Q: The target is a YkgJ family cysteine cluster protein from a Candidatus Bathyarchaeota archaeon.

Target sequence: MRHQIVLGFDPNIRFECVKCGSCCRTVFEDVIPLQLYPQEVSRIRRMGYRDSVAYIGQVHYLKAVDSHCIFLTDDGLCMLRLKYGWSPVNCRLFPITVKLINDTFILDMNWNYSSKVGCRGFGSGPTIAERFKDIERLLSEIDEYIHGNIY

Starting nanobody, numbered sequentially: EVQLVESGGGLVQAGDSLRLSCTASGRTFGIFSAAWFRQAPGKEREFVSVINLYLRTTDYADSVRGRFSISADSAKNTVYLQMNSLKPEDTAVYYCAVSNIFNTGGLREPSYYDHWGQGTQVTVSS

The predicted pose of the binder on its target:
């Protein structure tokens, strides 16, 4: 990773996804408010799911139906992960949000959305610091998307 | 705002050991890395060592690798520099500094550090 990384939160925060499905729900929106990169949109469309992505304010999002991500199963799992072993990078990073500013990654904790949907992953599991190598791999994926690499 | 106070400097003979301390007070949120720099008279400030306060990964300038060791005690908000096998060329004012950059790569330049201590003198006589 050639970018510097700045955290807007305490790296000792503990988080572990308990697969409650909460982050794949919304109260009043037709989308899951996690940005998709163009390469991910293309991948989802090639999988046969052309009507699963919305374009709002020059940003692509996964659609929600009846206040749920279109890919959320009844068991609170992601169908993309179950069937294809893949999901959008910002879904994998949740609850962490990422911006790239002046070649520096700025990572923040999405407290407002996490609280709104009732995410139950906080308070147990590894710290963010303990997961940092996994987070760096996800940031490298984002870096590839942003620089428009053909891969 | 954070304030950094170095201590432990002094006059020693070549081959001696010395331990520097840097204690932080005030607001410490957003401090992820701590480093030691040094400046000899007439020279630019040079990197000595850095530690990531959460990952505990370290880096050292080649001139001190194997002789100096950086460590931290989060309960005391203190970073240490253990300096062994001291040489006259280690004579300098030693500064501690802190950064909000979380990964340790590329943290050798002074410009990456937001806050600095006032420095402590280390003098090594032959």
């Amino acid at each position: 990773m050639r970018h510097q990384i700045v955290l807007g939160f305490d790296p000792n925060i503990r988080f572990e996804c308990v697969k409650c499905g909460s982050c794949c729900r919304t109260v009043f929106e037709d989308v899951i408010p996690l940005q998709l990169y163009p390469q991910e949109v293309s991948r989802i469309r090639r999988m046969g799911y052309r009507d699963s992505v919305a374009y709002i304010g020059q940003v692509h999002y996964l659609k929600a139906v009846d206040s749920h991500c279109i890919f959320l199963t009844d068991d609170g799992l992601c169908m993309l992960r179950l069937k294809y072993g893949w999901s959008p990078v910002n879904c994998r990073l949740f609850p962490i949000t990422v911006k790239l500013i002046n070649d520096t990654f700025i990572l923040d904790m999405n407290w407002n959305y996490s609280s709104k949907v009732g995410c139950r992953g906080f308070g147990s599991g590894p710290t963010i610091a303990e997961r940092f190598k996994d987070i760096e791999r996800l940031l490298s994926e984002i870096d590839e998307y942003i620089h428009g690499n053909i891969y | 705002e954070v304030q950094l106070v170095e201590s432990g400097g002094g006059l020693v003979q070549a081959g001696d050991s010395l331990r520097l301390s840097c204690t932080a007070s005030g607001r410490t949120f957003g401090i992820f890395s701590a480093a030691w720099f040094r400046q000899a008279p007439g020279k630019e400030r040079e990197f000595v060592s850095v530690i990531n306060l959460y990952l505990r990964t370290t880096d050292y300038a080649d001139s001190v690798r194997g002789r100096f060791s950086i460590s931290a005690d989060s309960a005391k908000n203190t970073v240490y520099l253990q300096m062994n096998s001291l040489k006259p060329e280690d004579t300098a004012v030693y500064y501690c500094a802190v950064s909000n950059i979380f990964n340790t790569g590329g943290l050798r330049e002074p410009s990456y550090y937001d806050h600095w201590g006032q420095g402590t003198q280390v003098t090594v006589s032959s």

A: Every structure and binding outcome discussed here is computed rather than measured.

Q: What does Phe29Leu + Phe32Trp + Phe102Leu do to the nanobody? In CDR1, Phe29 has no stable contact, while Phe32 rests on target Leu7 and Pro11. Phe102, in CDR3, touches both of those plus Ala129 and Phe132, and forms a backbone hydrogen bond with Ile5.

A: The variant is far less likely to bind, by the model, and has no reliable pose. Resizing two side chains that share a hydrophobic patch may spoil the fit, but no single replacement can be blamed.

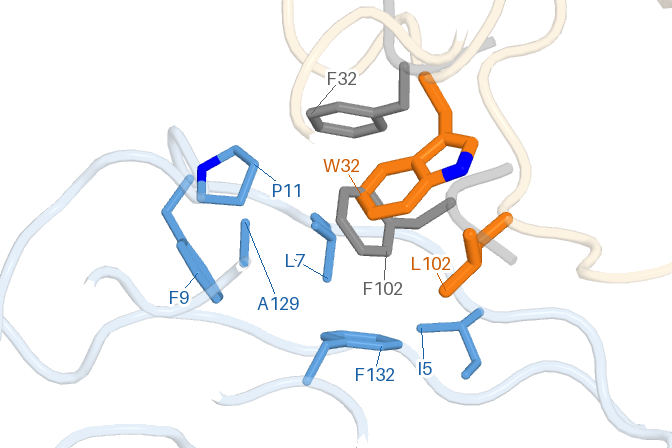
Phe102Leu and Phe32Trp near target Leu7, Pro11 and Phe132, with old side chains gray, new ones orange and target residues blue. The close-ups each come from a single predicted structure, whose polar contacts are dashed; only those that persist from model to model count as bonds in the text.

Q: What about Asn100Arg, where the CDR3 asparagine lies against target Val6?

A: It is predicted to be deleterious, and the binder's placement becomes uncertain. A long, charged side chain may suit this spot beside a valine poorly.

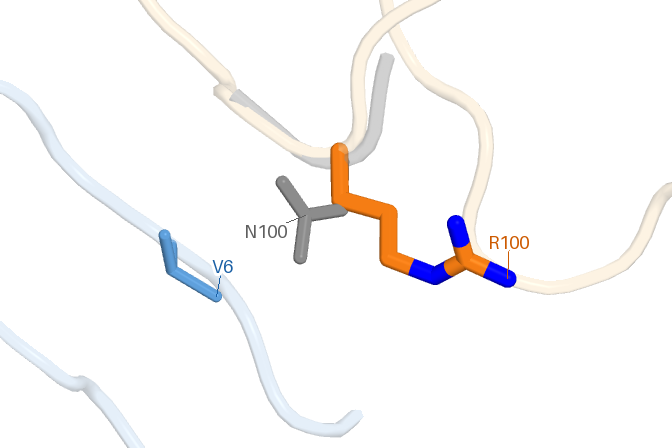
Asn100Arg beside target Val6.

Q: Tyr54, in CDR2, packs against target Pro11 and Asn12. How does Tyr54Arg fare?

A: It is predicted to destabilize the complex greatly, leaving no dependable pose. Aromatic rings stack well on proline, and flexible arginine probably cannot supply that surface.

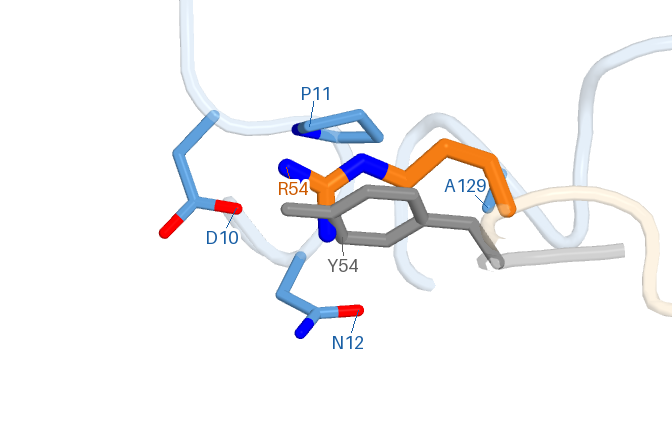
Tyr54Arg overlaid on the baseline pose, near target Pro11 and Asn12.

Q: And Gly105Asp? This CDR3 glycine hydrogen-bonds through its backbone to target Gln4.

A: The replacement is predicted to be beneficial and becomes the baseline. Asp105 forms a salt bridge with target Arg2, which likely outweighs losing the bond to Gln4.

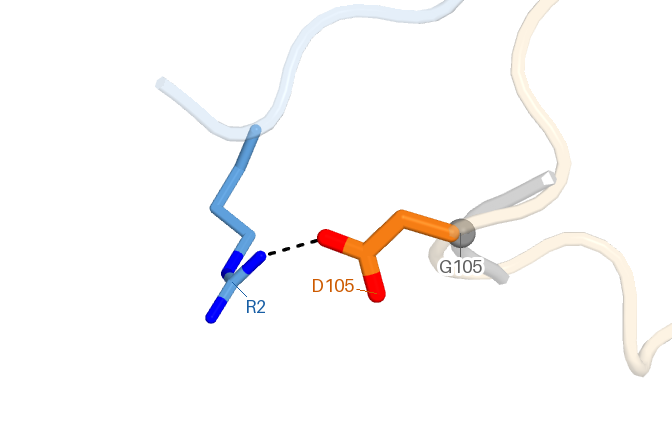
Gly105Asp beside target Arg2.

Q: What happens with Ile31Val + Phe32Tyr + Asp105Leu? Ile31 has no steady partner, Phe32 sits on target Leu7 and Pro11, and Asp105 pairs with Arg2.

A: Together they are predicted to stabilize the complex, and all three carry forward. Tyr32 keeps the packing and adds hydrogen bonds to the backbone of target Leu7 and Phe9, as its hydroxyl allows. Leu105 trades the salt bridge for packing along Arg2, His3 and Gln4, and restores the backbone bond to Gln4. Val31 stays out of contact. Either set of new interactions could explain the gain.

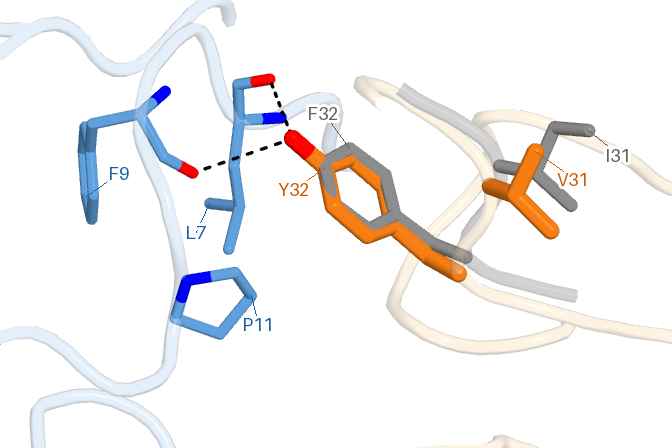
Phe32Tyr and Ile31Val near target Leu7, Phe9 and Pro11.

Q: How about Tyr54Asn + Phe102Tyr + Leu105Tyr? Tyr54 covers target Pro11 and Asn12, and Leu105 runs along Arg2 to Gln4. Phe102 bonds to Ile5 and touches Leu7, Pro11 and Phe132.

A: By the model, binding is much less likely, and no trustworthy pose emerges. Losing the ring at 54 could be responsible, as could pushing a hydroxyl into the hydrophobic patch at 102 or adding bulk at 105.

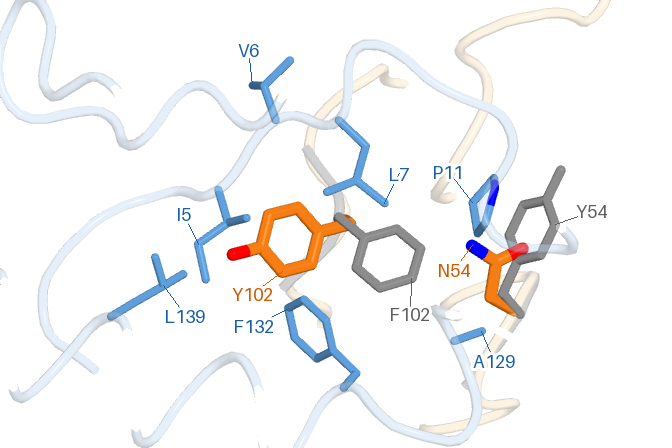
Phe102Tyr and Tyr54Asn overlaid on the baseline pose, near target Leu7, Pro11 and Phe132.

Q: Consider Leu55Ile + Ile101Leu + Asn103Pro. Leu55, in CDR2, meets the target's helical Ala129 and Phe132, and Ile101 touches Gln4. Asn103 hydrogen-bonds to the backbone of His3 and Ile5 and packs against Gln4, Ile5 and Phe132.

A: This set is predicted to be strongly deleterious, with the pose unresolved. Proline lacks asparagine's hydrogen-bonding side chain and constrains the loop, making it a plausible cause, though the other replacements may contribute.

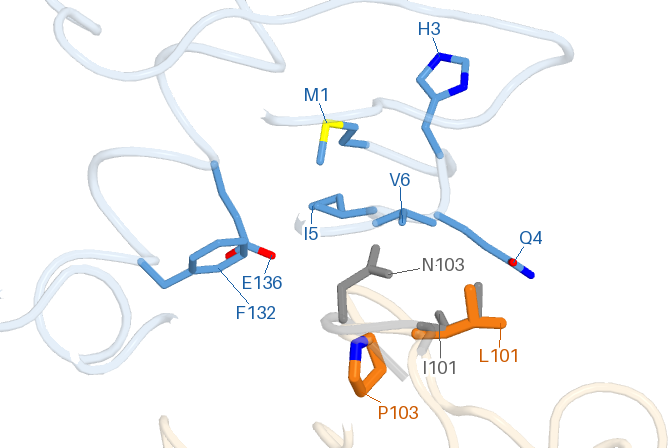
Asn103Pro and Ile101Leu near target His3, Gln4 and Ile5.

Q: Glu109, in CDR3, has no lasting contact with the target. What does Glu109Arg do?

A: It is predicted to destabilize the complex. Arg109 finds no partner either, but binder Leu105 loses its packing on target His3 and Gln4, and binder Tyr112 loses its own on Gln4. The charge reversal may shift the loop.

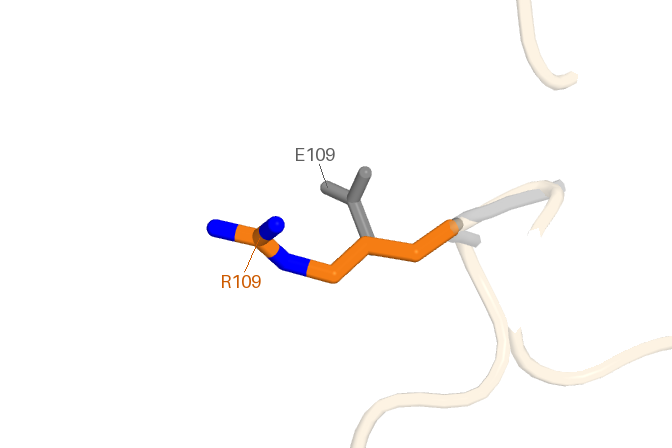
Glu109Arg, with no target residue close enough to be drawn.

Q: What of Leu55Val + Phe102Gly + Leu105His? Leu55 contacts target Ala129 and Phe132, Phe102 meets Ile5, Leu7, Pro11 and Phe132, and Leu105 lines Arg2 to Gln4.

A: The model makes this variant far less likely to bind and cannot place it with confidence. Removing the ring at 102 probably leaves a hydrophobic gap, although that replacement is not isolated.

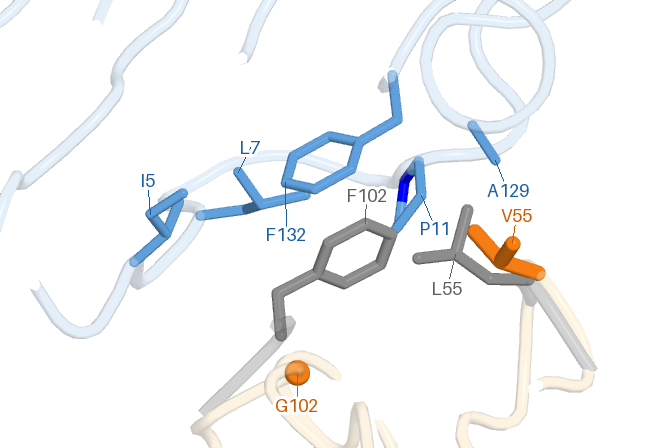
Phe102Gly and Leu55Val overlaid on the baseline pose, near target Leu7, Pro11, Ala129 and Phe132.

Q: Ile101 leans on target Gln4. What is the effect of Ile101Thr?

A: A large destabilization is predicted, with no settled pose. Threonine keeps the branching but is smaller and more polar, so isoleucine's hydrophobic bulk seems to matter, perhaps also in supporting CDR3.

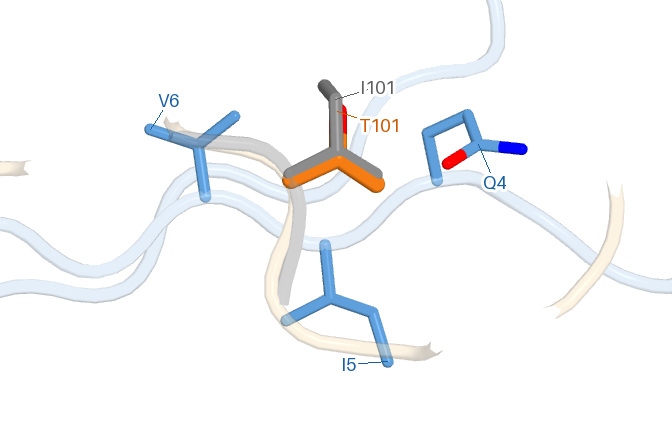
Ile101Thr near target Gln4, Ile5 and Val6.

Q: And Leu55Val + Ile101Gln + Leu105Ile? The old residues touch target Ala129 and Phe132, Gln4, and Arg2 to Gln4, respectively.

A: The combination is predicted to be highly deleterious and yields no credible pose. A polar residue at 101 may hurt, as threonine does, but the reshaped side chains at 55 and 105 are also candidates.

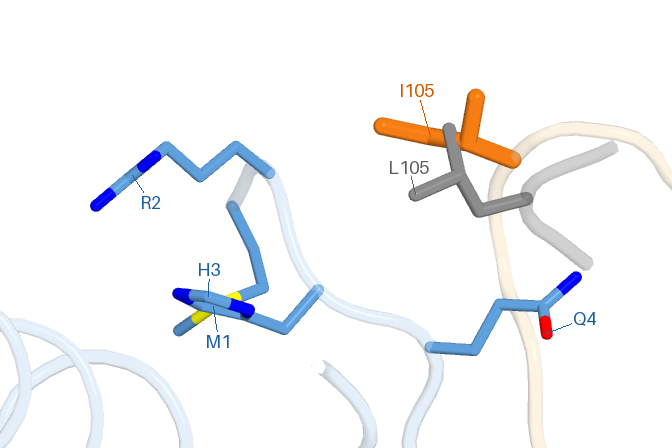
Leu105Ile overlaid on the baseline pose, near target Arg2, His3 and Gln4.

Q: Tyr112, in CDR3, also packs against target Gln4. How does Tyr112Asn do?

A: It is more likely to bind, by the model, and becomes the baseline. Asn112 only grazes Gln4, so the ring appears dispensable, but the contacts do not explain the gain.

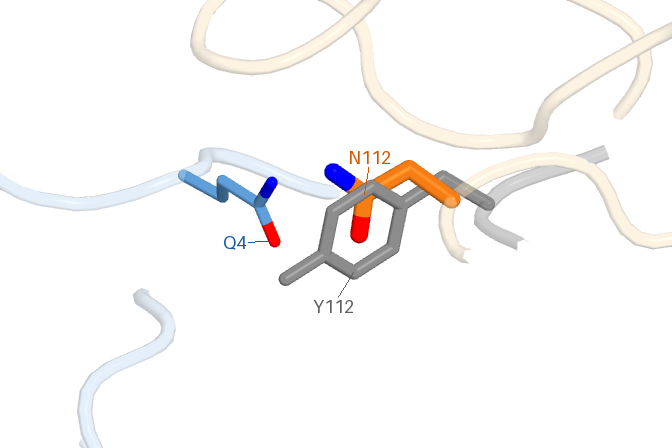
Tyr112Asn beside target Gln4.

Q: What about Phe29Ser + Ala34Met + Thr104Leu? In the current baseline, Phe29 rests on target Gly8 and Phe9, while Ala34 and Thr104 have no stable contacts.

A: The trio is predicted to be beneficial and is carried forward. None of the new residues holds a steady contact with the target. An effect on loop shape is possible, but the cause is unclear.

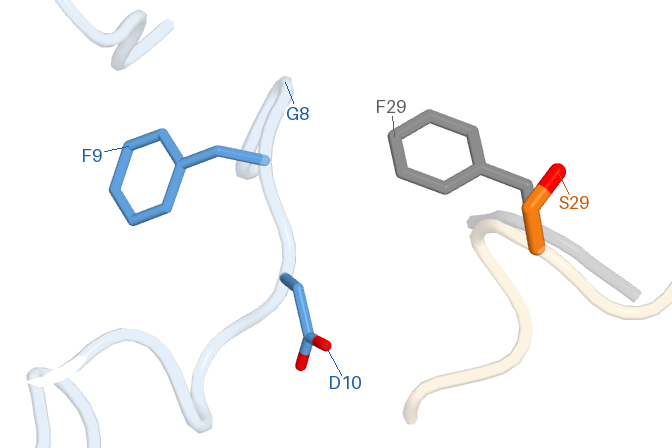
Phe29Ser near target Gly8, Phe9 and Asp10.

Q: What does Tyr54Phe do, given that the tyrosine lies on target Pro11 and Asn12?

A: It is predicted to be neutral, so the baseline keeps tyrosine. Phe54 makes the same contacts. Set beside the arginine result, this suggests that the ring matters and the hydroxyl adds little.

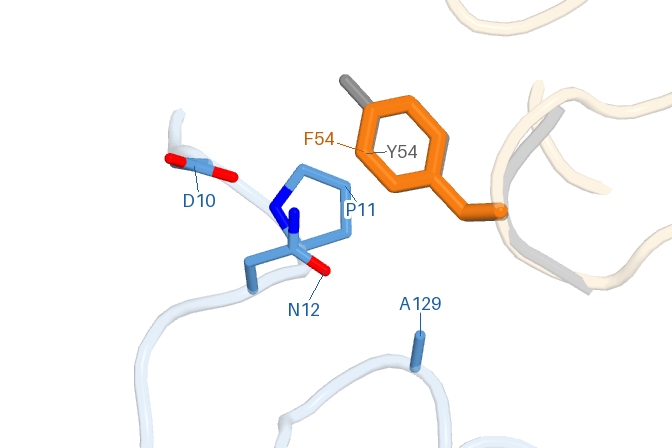
Tyr54Phe near target Pro11 and Asn12.

Q: How does Arg56Gly + Leu105Asp + Pro110Glu fare? Of these, only Leu105 steadily touches the target, along Arg2, His3 and Gln4.

A: Binding becomes much less likely, by the model. Asp105 keeps the backbone bond and packing with Gln4, but loses Arg2 and His3, and the earlier salt bridge does not return. Gly56 and Glu110 make no stable contacts. Since aspartate is predicted to improve on glycine earlier, the lost leucine packing or altered loop flexibility may matter more than the charge.

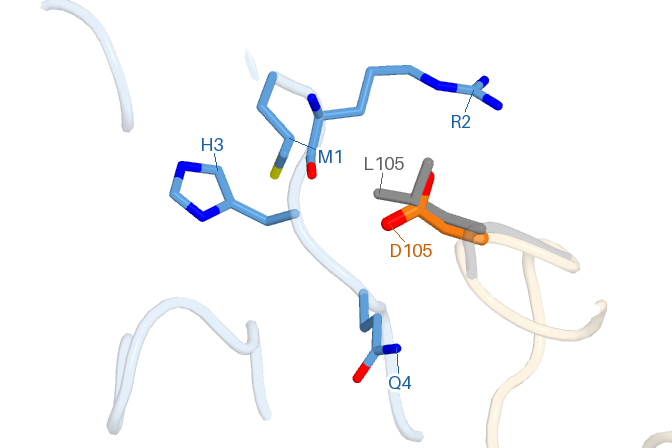
Leu105Asp near target Arg2, His3 and Gln4.

Q: What happens with Tyr54Asp + Ile101Leu + Leu105Asp? Tyr54 contacts target Pro11 and Asn12, Ile101 touches Gln4, and Leu105 spans Arg2 to Gln4.

A: These are predicted to destabilize the complex severely, and the pose is uncertain. That fits a need for a ring at 54, though all three replacements disturb packing sites.

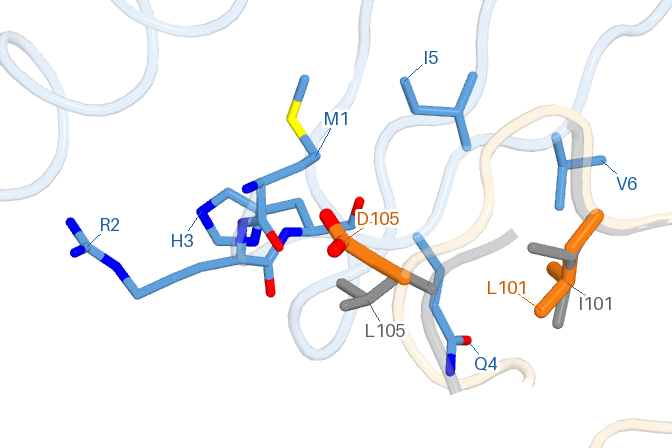
Leu105Asp and Ile101Leu near target Arg2, Gln4 and Val6.

Q: And Asn100Lys + Leu105Ser + Pro110Glu? Asn100 touches target Val6, Leu105 lies along Arg2 to Gln4, and Pro110 has no steady partner.

A: The variant is predicted to be deleterious. Lys100 still packs on Val6, and Glu110 stays out of contact. Ser105 keeps both interactions with Gln4 and hydrogen-bonds to the Arg2 backbone, but no longer packs on Arg2 or His3. That loss may contribute, as may the positive charge at 100 or the missing proline.

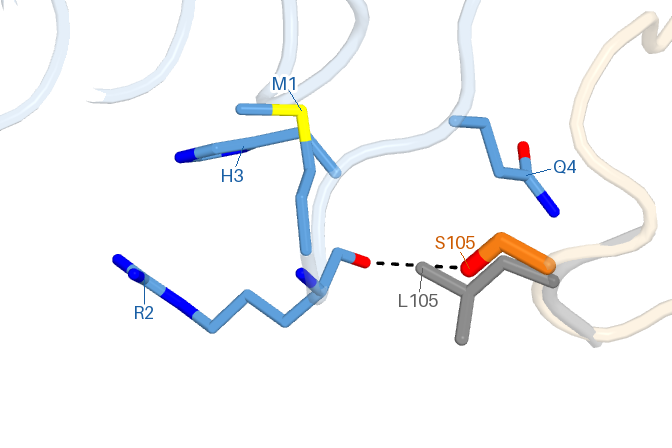
Leu105Ser near target Arg2, His3 and Gln4.

Q: Which design comes out best overall?

A: The one carrying Phe29Ser + Ile31Val + Phe32Tyr + Ala34Met + Thr104Leu + Gly105Leu + Tyr112Asn. By the model, it is far more likely to bind than the starting nanobody, and its interface is confidently predicted.

Final sequence: EVQLVESGGGLVQAGDSLRLSCTASGRTSGVYSMAWFRQAPGKEREFVSVINLYLRTTDYADSVRGRFSISADSAKNTVYLQMNSLKPEDTAVYYCAVSNIFNLLGLREPSNYDHWGQGTQVTVSS

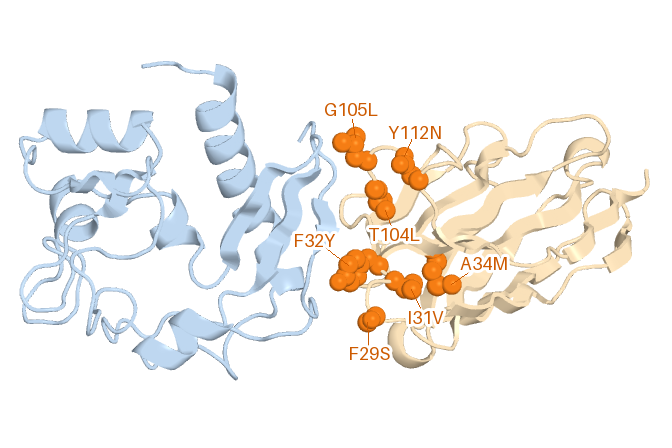
The whole final complex, with the target pale blue, the binder pale orange and side chains that differ from the start as orange spheres.

Q: What does this target want from a binder?

A: The predictions favor a CDR3 that follows the target's N-terminal strand. Asn100 meets Val6, hydrophobic Ile101 meets Gln4, and Asn103 hydrogen-bonds to the backbone of His3 and Ile5. Phe102 pairs with the Ile5 backbone and sets its ring against Leu7, Pro11 and Phe132. At 105, leucine packs along Arg2 to Gln4, while aspartate offers a salt bridge that depends on context.

In the other loops, they favor Tyr32 reaching the backbone of target Leu7 and Phe9, tyrosine or phenylalanine at 54 over Pro11, and Leu55 against Ala129 and Phe132. Support for the residues at 32, 55, 102 and 103, and for leucine at 105, comes only from contacts and combined replacements. Rings at 29 and 112 appear unnecessary.

The predictions argue most clearly against arginine at 54, 100 or 109 and threonine at 101. Every variant that alters Leu55, Phe102 or Asn103 is also predicted to be much less likely to bind, so those are best left in place.